Mutating a minibinder against a bacterial nitroreductase domain-containing protein

The starting design was a helical minibinder of 86 residues, set against a bacterial nitroreductase domain-containing protein (the target sequence may be just one domain of it). All structures and changes in binding described here were predicted, and none was measured.

Target sequence: MADHSERERNKARKRVNDHMSRYLKSGGEDGHIWGGAPTLLLTTIGRESGNPNTTPLIYGRDGNHYILVASRSGAPRNPGWYRNLSKTPDVEIQIKTCHVPARARTATPEEKPALWSIMANIWPPFLEYQSRTDRDIPVVVLEVKR

Starting design: QFDLFALEQIPSALRYLDFIKEKIRKGIPISEEEEDFAFDVFEFLFGMAKTKETKELISNLAQKFDAGEATPEQFQEVIDFVEAEQ

The two are predicted to dock like this:
């Protein structure tokens, strides 16, 4: 009888290796696609532990900035990564193998509608999440550090 | 740490739900990173769900999970409904 667990692990490793190879050859712009949406890895500093906390997130672009939505599936509380970056806004993003330092901020009320529209176009379920909660779902702007 | 395919492919997403379900069943604590990723998986599956009933089950599970009240049976119910749509 074949070891199904080993076969599944081998398949996963191959898919990861293939994906990484395409990312590197394309220069990074064709990175991870997540249900039709692009993703990055966000590393924040744990607000209590001081340890790094890494979370994959759907992102958008506005000029040179990266845009995130703290949806937590419309749950009543903000996600841990948002609470972390609210305390320690210096974060790191990883798009494939490229690590890019950034400074996070919450979008102002004036800029949020346009950024929300960008993100809802990328991932329409964000609209449904907002309708399910009284929480004003934050939009985060990641400003790449030079 | 994370199977990134859990946010690209429904079977991988369901394996992650099963992983969290088993930790709850065994009384093993869920880390903050695991919790955040679980919500990412809920969001992915919600976007992929084909019926209002499946979307409502996912939303209810997310609410219970946020409150620390989710049960292994609720995780399994979502898994079963999503699988039935495939």
């Amino acid at each position: 009888m074949a070891d199904h667990s080993e076969r599944e692990r081998n398949k996963a490793r191959k898919r990861v290796n293939d994906h990484m190879s395409r990312y590197l050859k394309s220069g990074g712009e064709d990175g991870h696609i997540w249900g039709g949406a692009p993703t990055l890895l966000l590393t924040t500093i744990g607000r209590e532990s001081g340890n790094p906390n890494t979370t994959p997130l759907i992102y958008g672009r506005d000029g040179n900035h990266y845009i995130l939505v703290a949806s937590r599936s419309g749950a009543p509380r903000n996600p841990g990564w948002y609470r972390n970056l609210s305390k320690t806004p210096d974060v790191e993003i990883q798009i494939k193998t490229c690590h890019v330092p950034a400074r996070a901020r919450t979008a102002t009320p004036e800029e949020k509608p346009a950024l929300w529209s960008i993100m809802a176009n990328i991932w329409p379920p964000f609209l449904e999440y907002q309708s399910r909660t009284d929480r004003d779902i934050p939009v985060v702007v990641l400003e790449v550090k030079r | 740490q994370f199977d990134l395919f859990a946010l690209e492919q429904i079977p991988s997403a369901l394996r992650y739900l099963d992983f969290i379900k088993e930790k709850i069943r065994k009384g093993i604590p869920i880390s903050e990173e695991e919790e955040d990723f679980a919500f990412d998986v809920f969001e992915f599956l919600f976007g992929m769900a084909k019926t209002k009933e499946t979307k409502e089950l996912i939303s209810n599970l997310a609410q219970k999970f946020d409150a620390g009240e989710a049960t292994p049976e609720q995780f399994q119910e979502v898994i079963d409904f999503v699988e039935a749509e495939q």

The binder's third helix made most of the interface. At one end, its E32 and E35 formed salt bridges with target R47 and R72, while its D36 hydrogen-bonded to the backbone of target G80 and W81. Farther along, binder E43 engaged the target's S71–S73 loop, and binder F46 lay against target E128, Y129 and R132. The fourth helix paired E56 with target R132, and D66 with target R72 and R77. The binder's N-terminal residues rested on target V16, W34 and P56.

1. S59Y was predicted to bind much better than the start. In the fourth helix, the serine had hydrogen-bonded to target R132. Tyrosine gave up that bond but lay against both target R132 and Y129, probably burying more surface with its broad ring. The binder also shifted: its L4 and L7 lost their contacts, while its F2 reached target G36 and its Q9 reached target I33 and W34. This variant became the running best.

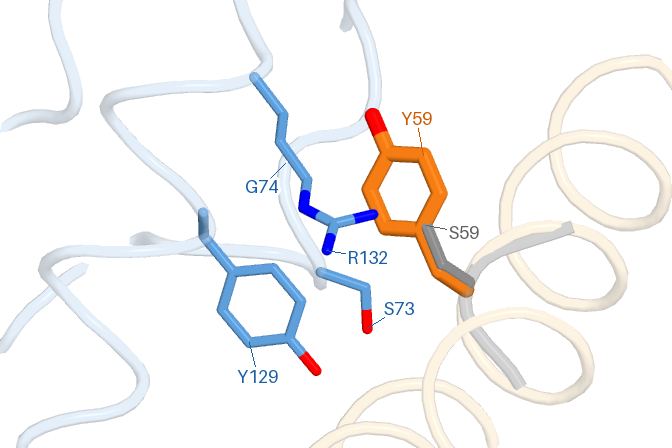
S59Y near target S73, Y129 and R132, with the old binder laid onto the new pose, the old side chain gray, the new one orange and target residues blue. Dashes in these pictures mark polar contacts in a single prediction; the text follows the consensus of the predictions, so the two can differ.

2. With F39H, predicted affinity fell sharply. The phenylalanine, in the third helix, had leaned on target R72 and S73. Histidine stayed against R72 and made hydrogen bonds to S73, but the pose moved, separating binder D36 from target W81's surface and breaking the bond from binder D40 to target T55. The cost may have come from that rearrangement more than from the histidine itself. The mutation was dropped.

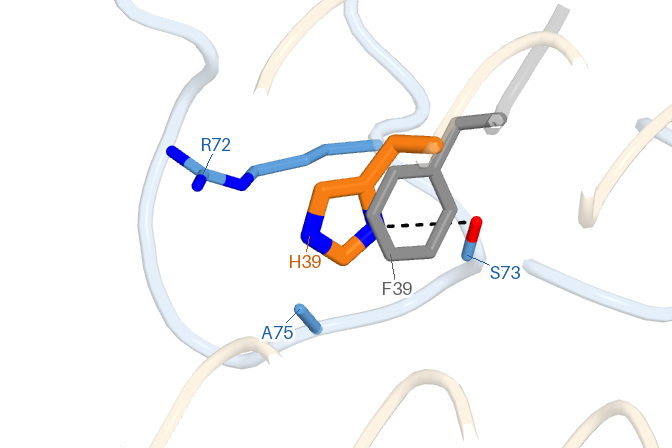
F39H beside target R72, S73 and A75.

3. E33D was expected to hurt binding and was not kept. Near the start of the third helix, the glutamate had touched target M20 and N53 and hydrogen-bonded to the backbone of target T54. Aspartate contacted only N53, now with a hydrogen bond, and the binder shifted. Since the charge was unchanged, the shorter reach was the likely problem.

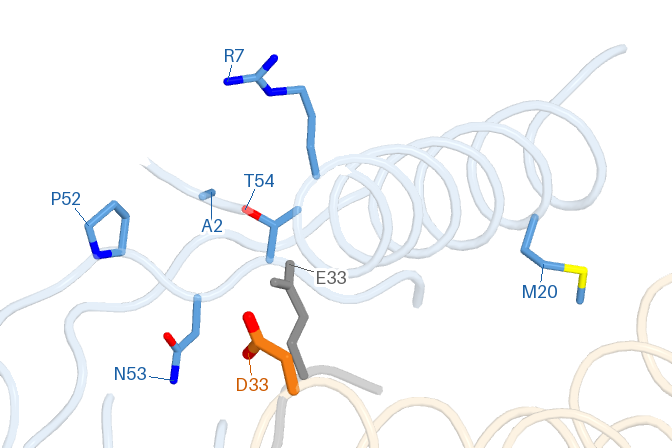
E33D with target M20, P52, N53 and T54.

4. F37I was predicted to stabilize the complex. The third-helix phenylalanine had sat against target Y23 and P56, whereas the smaller, branched isoleucine met target T55. In the shifted pose, binder F2 and Q9 lost their contacts, but binder L4 settled on target L41 and T54, and binder F5 on target L40. Removing the ring plausibly let the first helix reach this hydrophobic stretch of strand. F37I joined S59Y in the running best.

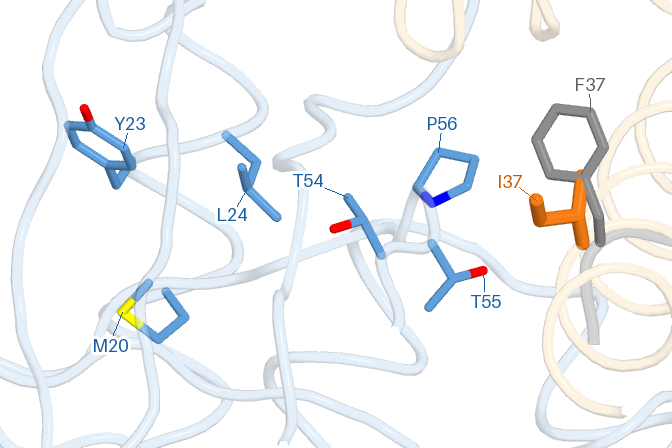
F37I among target Y23, T54, T55 and P56.

5. A62L was predicted to bind far worse and was discarded. The alanine, in the fourth helix, had only grazed target S73. The leucine variant had no reliable placement on the target, so its contacts were unknown. One reasonable reading is that the gap beside that loop was too narrow for a larger side chain.

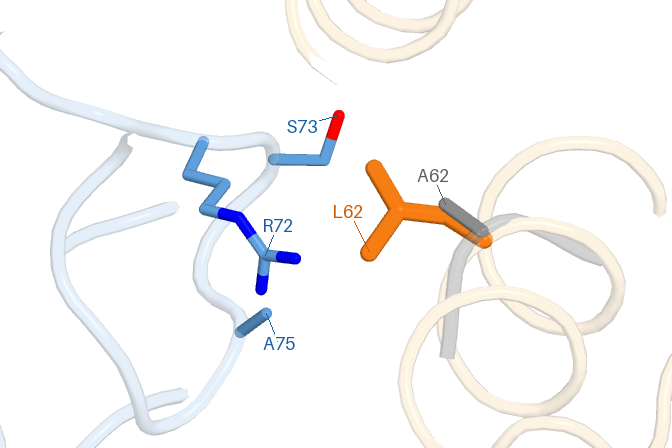
A62L laid onto the earlier pose, near target R72, S73 and A75.

6. D36F and F46Y together were predicted to destabilize the complex severely, and neither was retained. Binder D36 had hydrogen-bonded to the backbone of target G80 and W81, while binder F46 had covered target P125, E128 and Y129. No dependable pose emerged. A carboxylate suits the exposed backbone amides at the start of a helix, and phenylalanine cannot replace those bonds, but the added hydroxyl at position 46 could also have contributed.

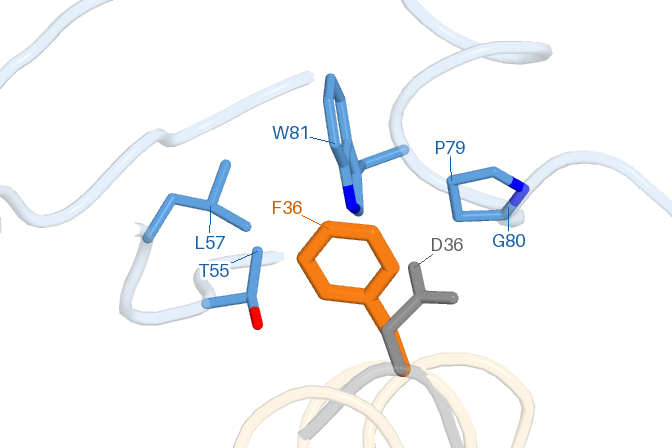
D36F overlaid on the earlier pose, with target T55, P79, G80 and W81.

7. Y59D brought a large fall in predicted affinity, so the tyrosine stayed. Its ring had spanned target Y129 and R132, and with aspartate the binder could not be placed with confidence. An acid next to an arginine looks attractive on paper, but both serine and aspartate fared much worse than tyrosine here, suggesting that the site rewarded a broad contact surface more than a short polar group.

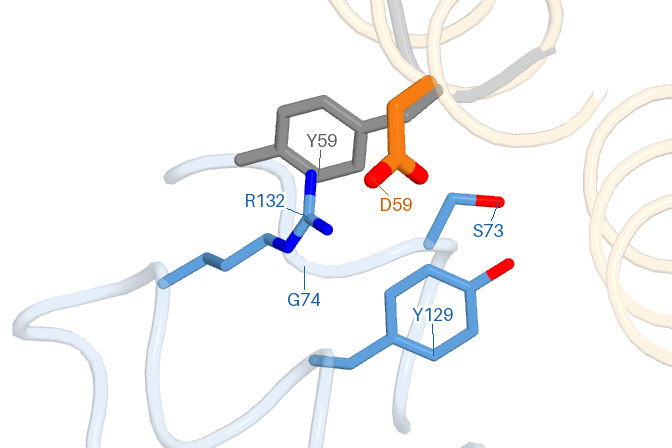
Y59D superimposed on the earlier pose, beside target Y129 and R132.

8. The pair D36S and D40L was expected to hurt badly and was set aside. It removed two acids from the third helix: D36, which had bonded to the backbone of target G80 and W81, and D40, which had bonded to target T55 and touched target P56. The new pose was too uncertain to interpret. Serine may have been a poor partner for the backbone amides, or leucine too bulky, and this step could not separate the two.

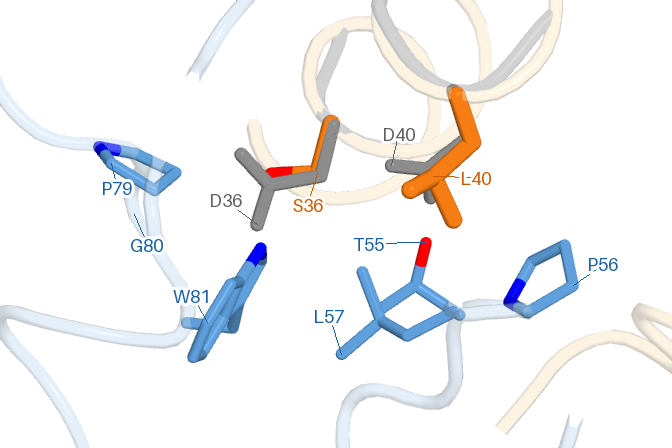
D36S and D40L laid onto the earlier pose, with target T55, P56, G80 and W81.

9. Combining D40N with E43I also lowered predicted affinity steeply, leaving the running best unchanged. Binder D40 had bonded to target T55, and binder E43 had bonded to target S71 while lying along target Y129. The variant gave no trustworthy pose. E43I was the more drastic change chemically, because an isoleucine side chain makes no hydrogen bonds, although its effect was not isolated.

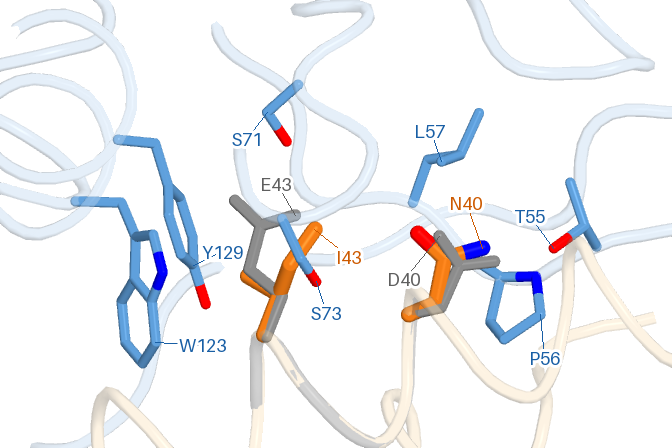
E43I and D40N overlaid on the earlier pose, near target T55, P56, S71 and Y129.

10. The variant with E33N and F42S was predicted to bind much worse and went no further. Binder E33 had reached target N53 and the T54 backbone, whereas binder F42 had only brushed target S73 and Y129. There was no convincing pose to inspect. Asparagine shortened position 33 as aspartate had, and losing the F42 ring might have weakened the binder's own packing. Either or both could have been responsible.

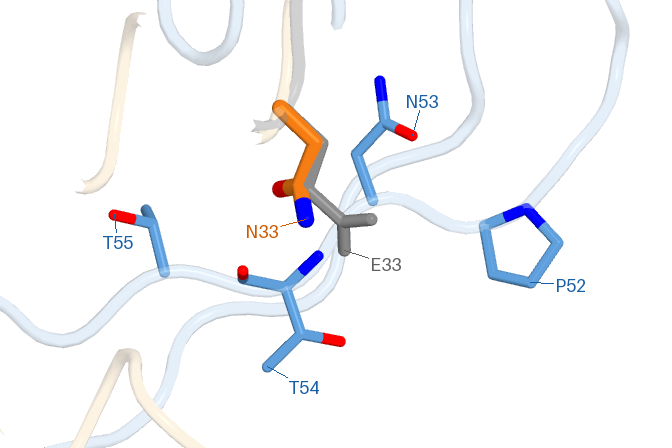
E33N set onto the earlier pose, alongside target P52, N53, T54 and T55.

11. F46W was predicted to destabilize the complex greatly and was rejected. Late in the third helix, the phenylalanine had fitted against P125, E128 and Y129 on a target helix. Tryptophan left the binder without a well-defined position. The larger ring probably did not fit, which would also be consistent with the poor showing of the pair containing F46Y.

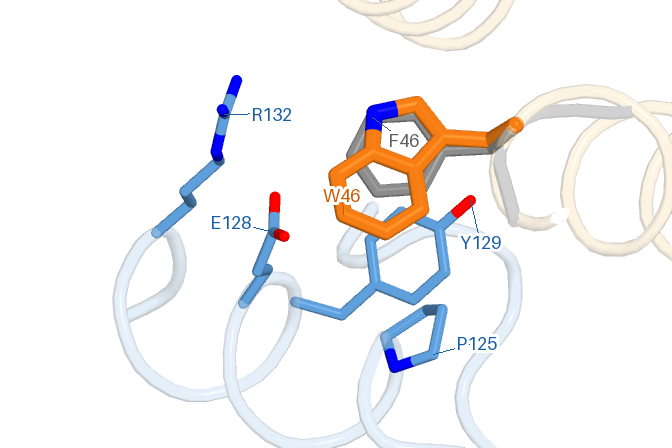
F46W laid onto the earlier pose, facing target P125, E128, Y129 and R132.

12. F44W left predicted affinity about the same. At this third-helix position, both rings contacted target T39, P56 and I58. Unlike position 46, the site apparently had room for tryptophan, but the extra bulk found no new partner. The running best kept its phenylalanine.

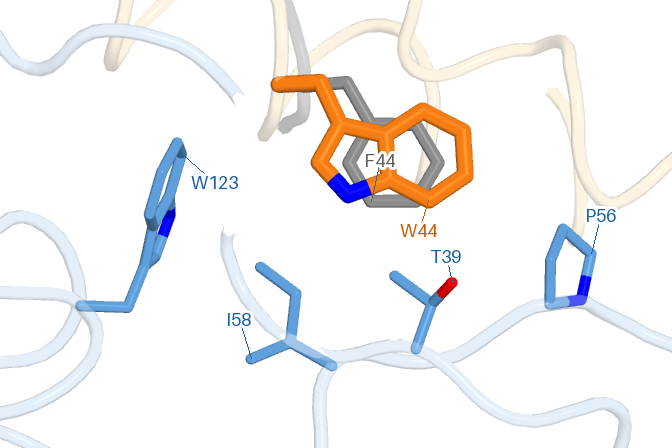
F44W near target T39, P56, I58 and W123.

13. With E8G and D40S, predicted affinity rose. In the first helix, E8 had hydrogen-bonded to target T39, and glycine only skimmed target I33 and W34. At binder position 40, serine exchanged the aspartate's bond to target T55 for one to the backbone of target P56, and nestled against target W34 as well as that proline. Binder F5 and L7 also gained contacts with W34, and F5 met target H32. Smaller, uncharged residues may have suited this largely nonpolar patch, but neither mutation could be credited alone. Both entered the running best.

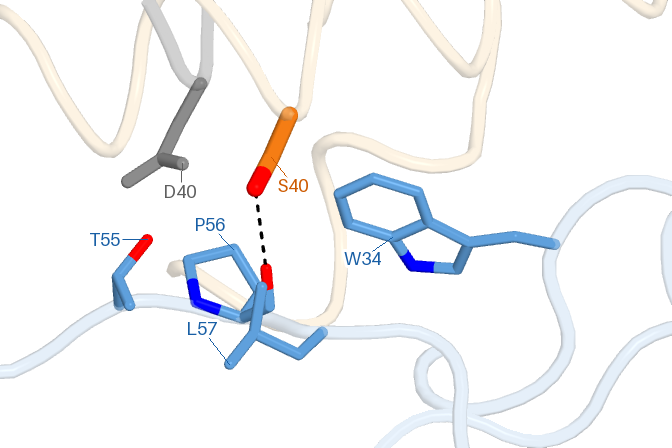
D40S with target W34, T55, P56 and L57.

14. Q63D was expected to make little difference to binding. The glutamine, in the fourth helix, had hydrogen-bonded to the backbone of target S73, while aspartate made no lasting contact with the target. That bond seemed to be worth little, as often happens where water can take a partner's place. The glutamine was retained.

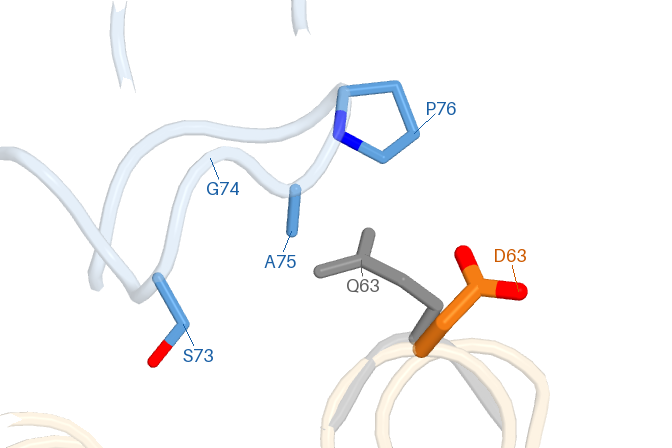
Q63D next to target S73, G74, A75 and P76.

15. E33K with F39Y was predicted to bind about as well as the running best, and neither was adopted. Lysine still lay against target N53 but lacked the bond to the target's T54 backbone. Tyrosine kept the phenylalanine's contacts with target R72 and S73, while binder D36 lost a salt bridge to R72. Unless the two mutations offset each other, the tolerated charge reversal suggested that length mattered more than charge at position 33.

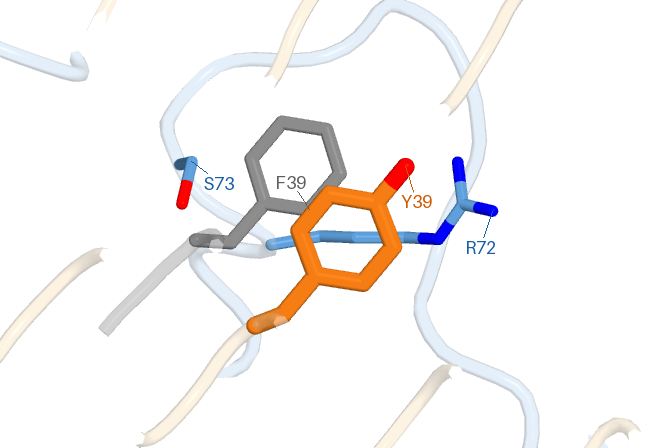
F39Y beside target R72 and S73.

16. F39H, now in a binder carrying F37I, E8G and D40S as well as S59Y, left predicted affinity essentially unchanged. Where phenylalanine had rested on target R72 and S73, histidine again touched R72 and hydrogen-bonded to S73. This time the pose held, and binder K55 gained a salt bridge with target E128. The contrast with step 2 suggested that the mutation's cost depended on the rest of the interface. It was not carried forward.

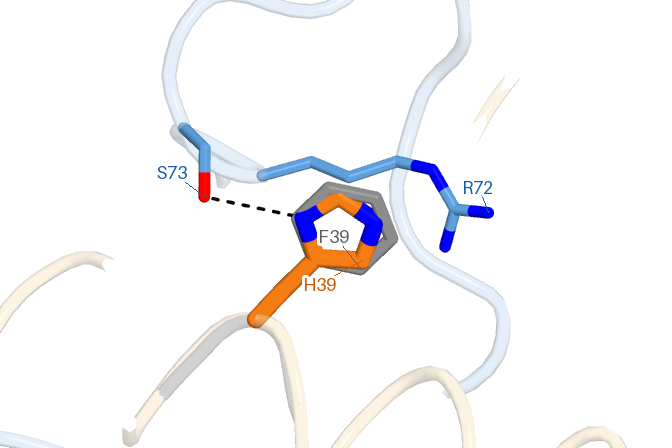
F39H with target R72 and S73.

17. D3E was expected neither to help nor to hurt, and the running best stood. Neither acid, in the binder's N-terminal loop, held a steady contact with the target, so an extra methylene presumably had nothing to act on.

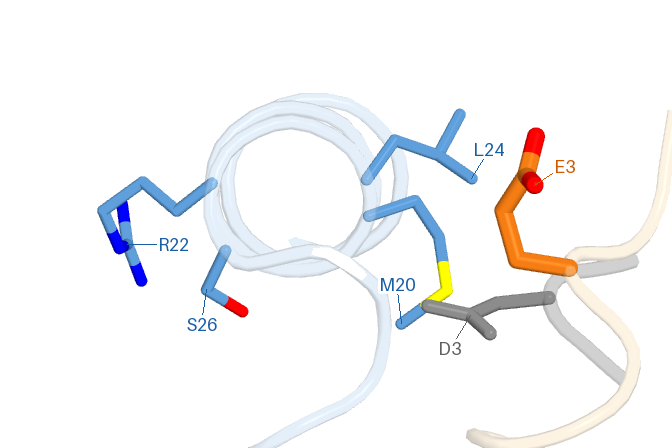
D3E with target M20, R22, L24 and S26.

The best design overall came from step 13. It carried E8G, F37I, D40S and S59Y, had a confidently modelled interface and was predicted to bind far better than the start.

Final design: QFDLFALGQIPSALRYLDFIKEKIRKGIPISEEEEDIAFSVFEFLFGMAKTKETKELIYNLAQKFDAGEATPEQFQEVIDFVEAEQ

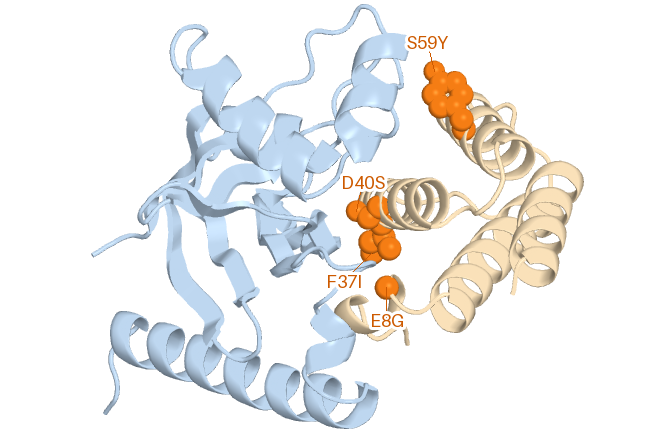
The whole final complex, with the target pale blue, the binder pale orange and the side chains that differ from the start as orange spheres.

Against this target, the predictions favored a binder with acidic side chains facing its arginines and exposed backbone. Binder E32, E35, E56 and D66 paired with target R47, R72, R77 and R132, though none of the four was varied. Binder D36 bonded to the backbone of target G80 and W81, and binder E43 to the target's S71–S73 loop. Both looked worth keeping, with the caveat that they were only replaced in double mutants.

The predictions also favored carefully sized packing residues: tyrosine at binder position 59 against target Y129 and R132, phenylalanine at 46 on the same target helix, and isoleucine over phenylalanine at 37. Glycine at 8 and serine at 40 were favored as a pair, in a pose where binder L4, F5 and L7 covered target W34, L40, L41 and P56. Position 33 appeared to prefer a long side chain along target N53.

The changes to avoid were more bulk at binder positions 46 or 62, a short polar residue at 59, and a shorter side chain at 33. Histidine at 39 was tolerated in only one of two backgrounds, making phenylalanine the safer choice, while the mutations tried at 3, 44 and 63 did little to predicted binding.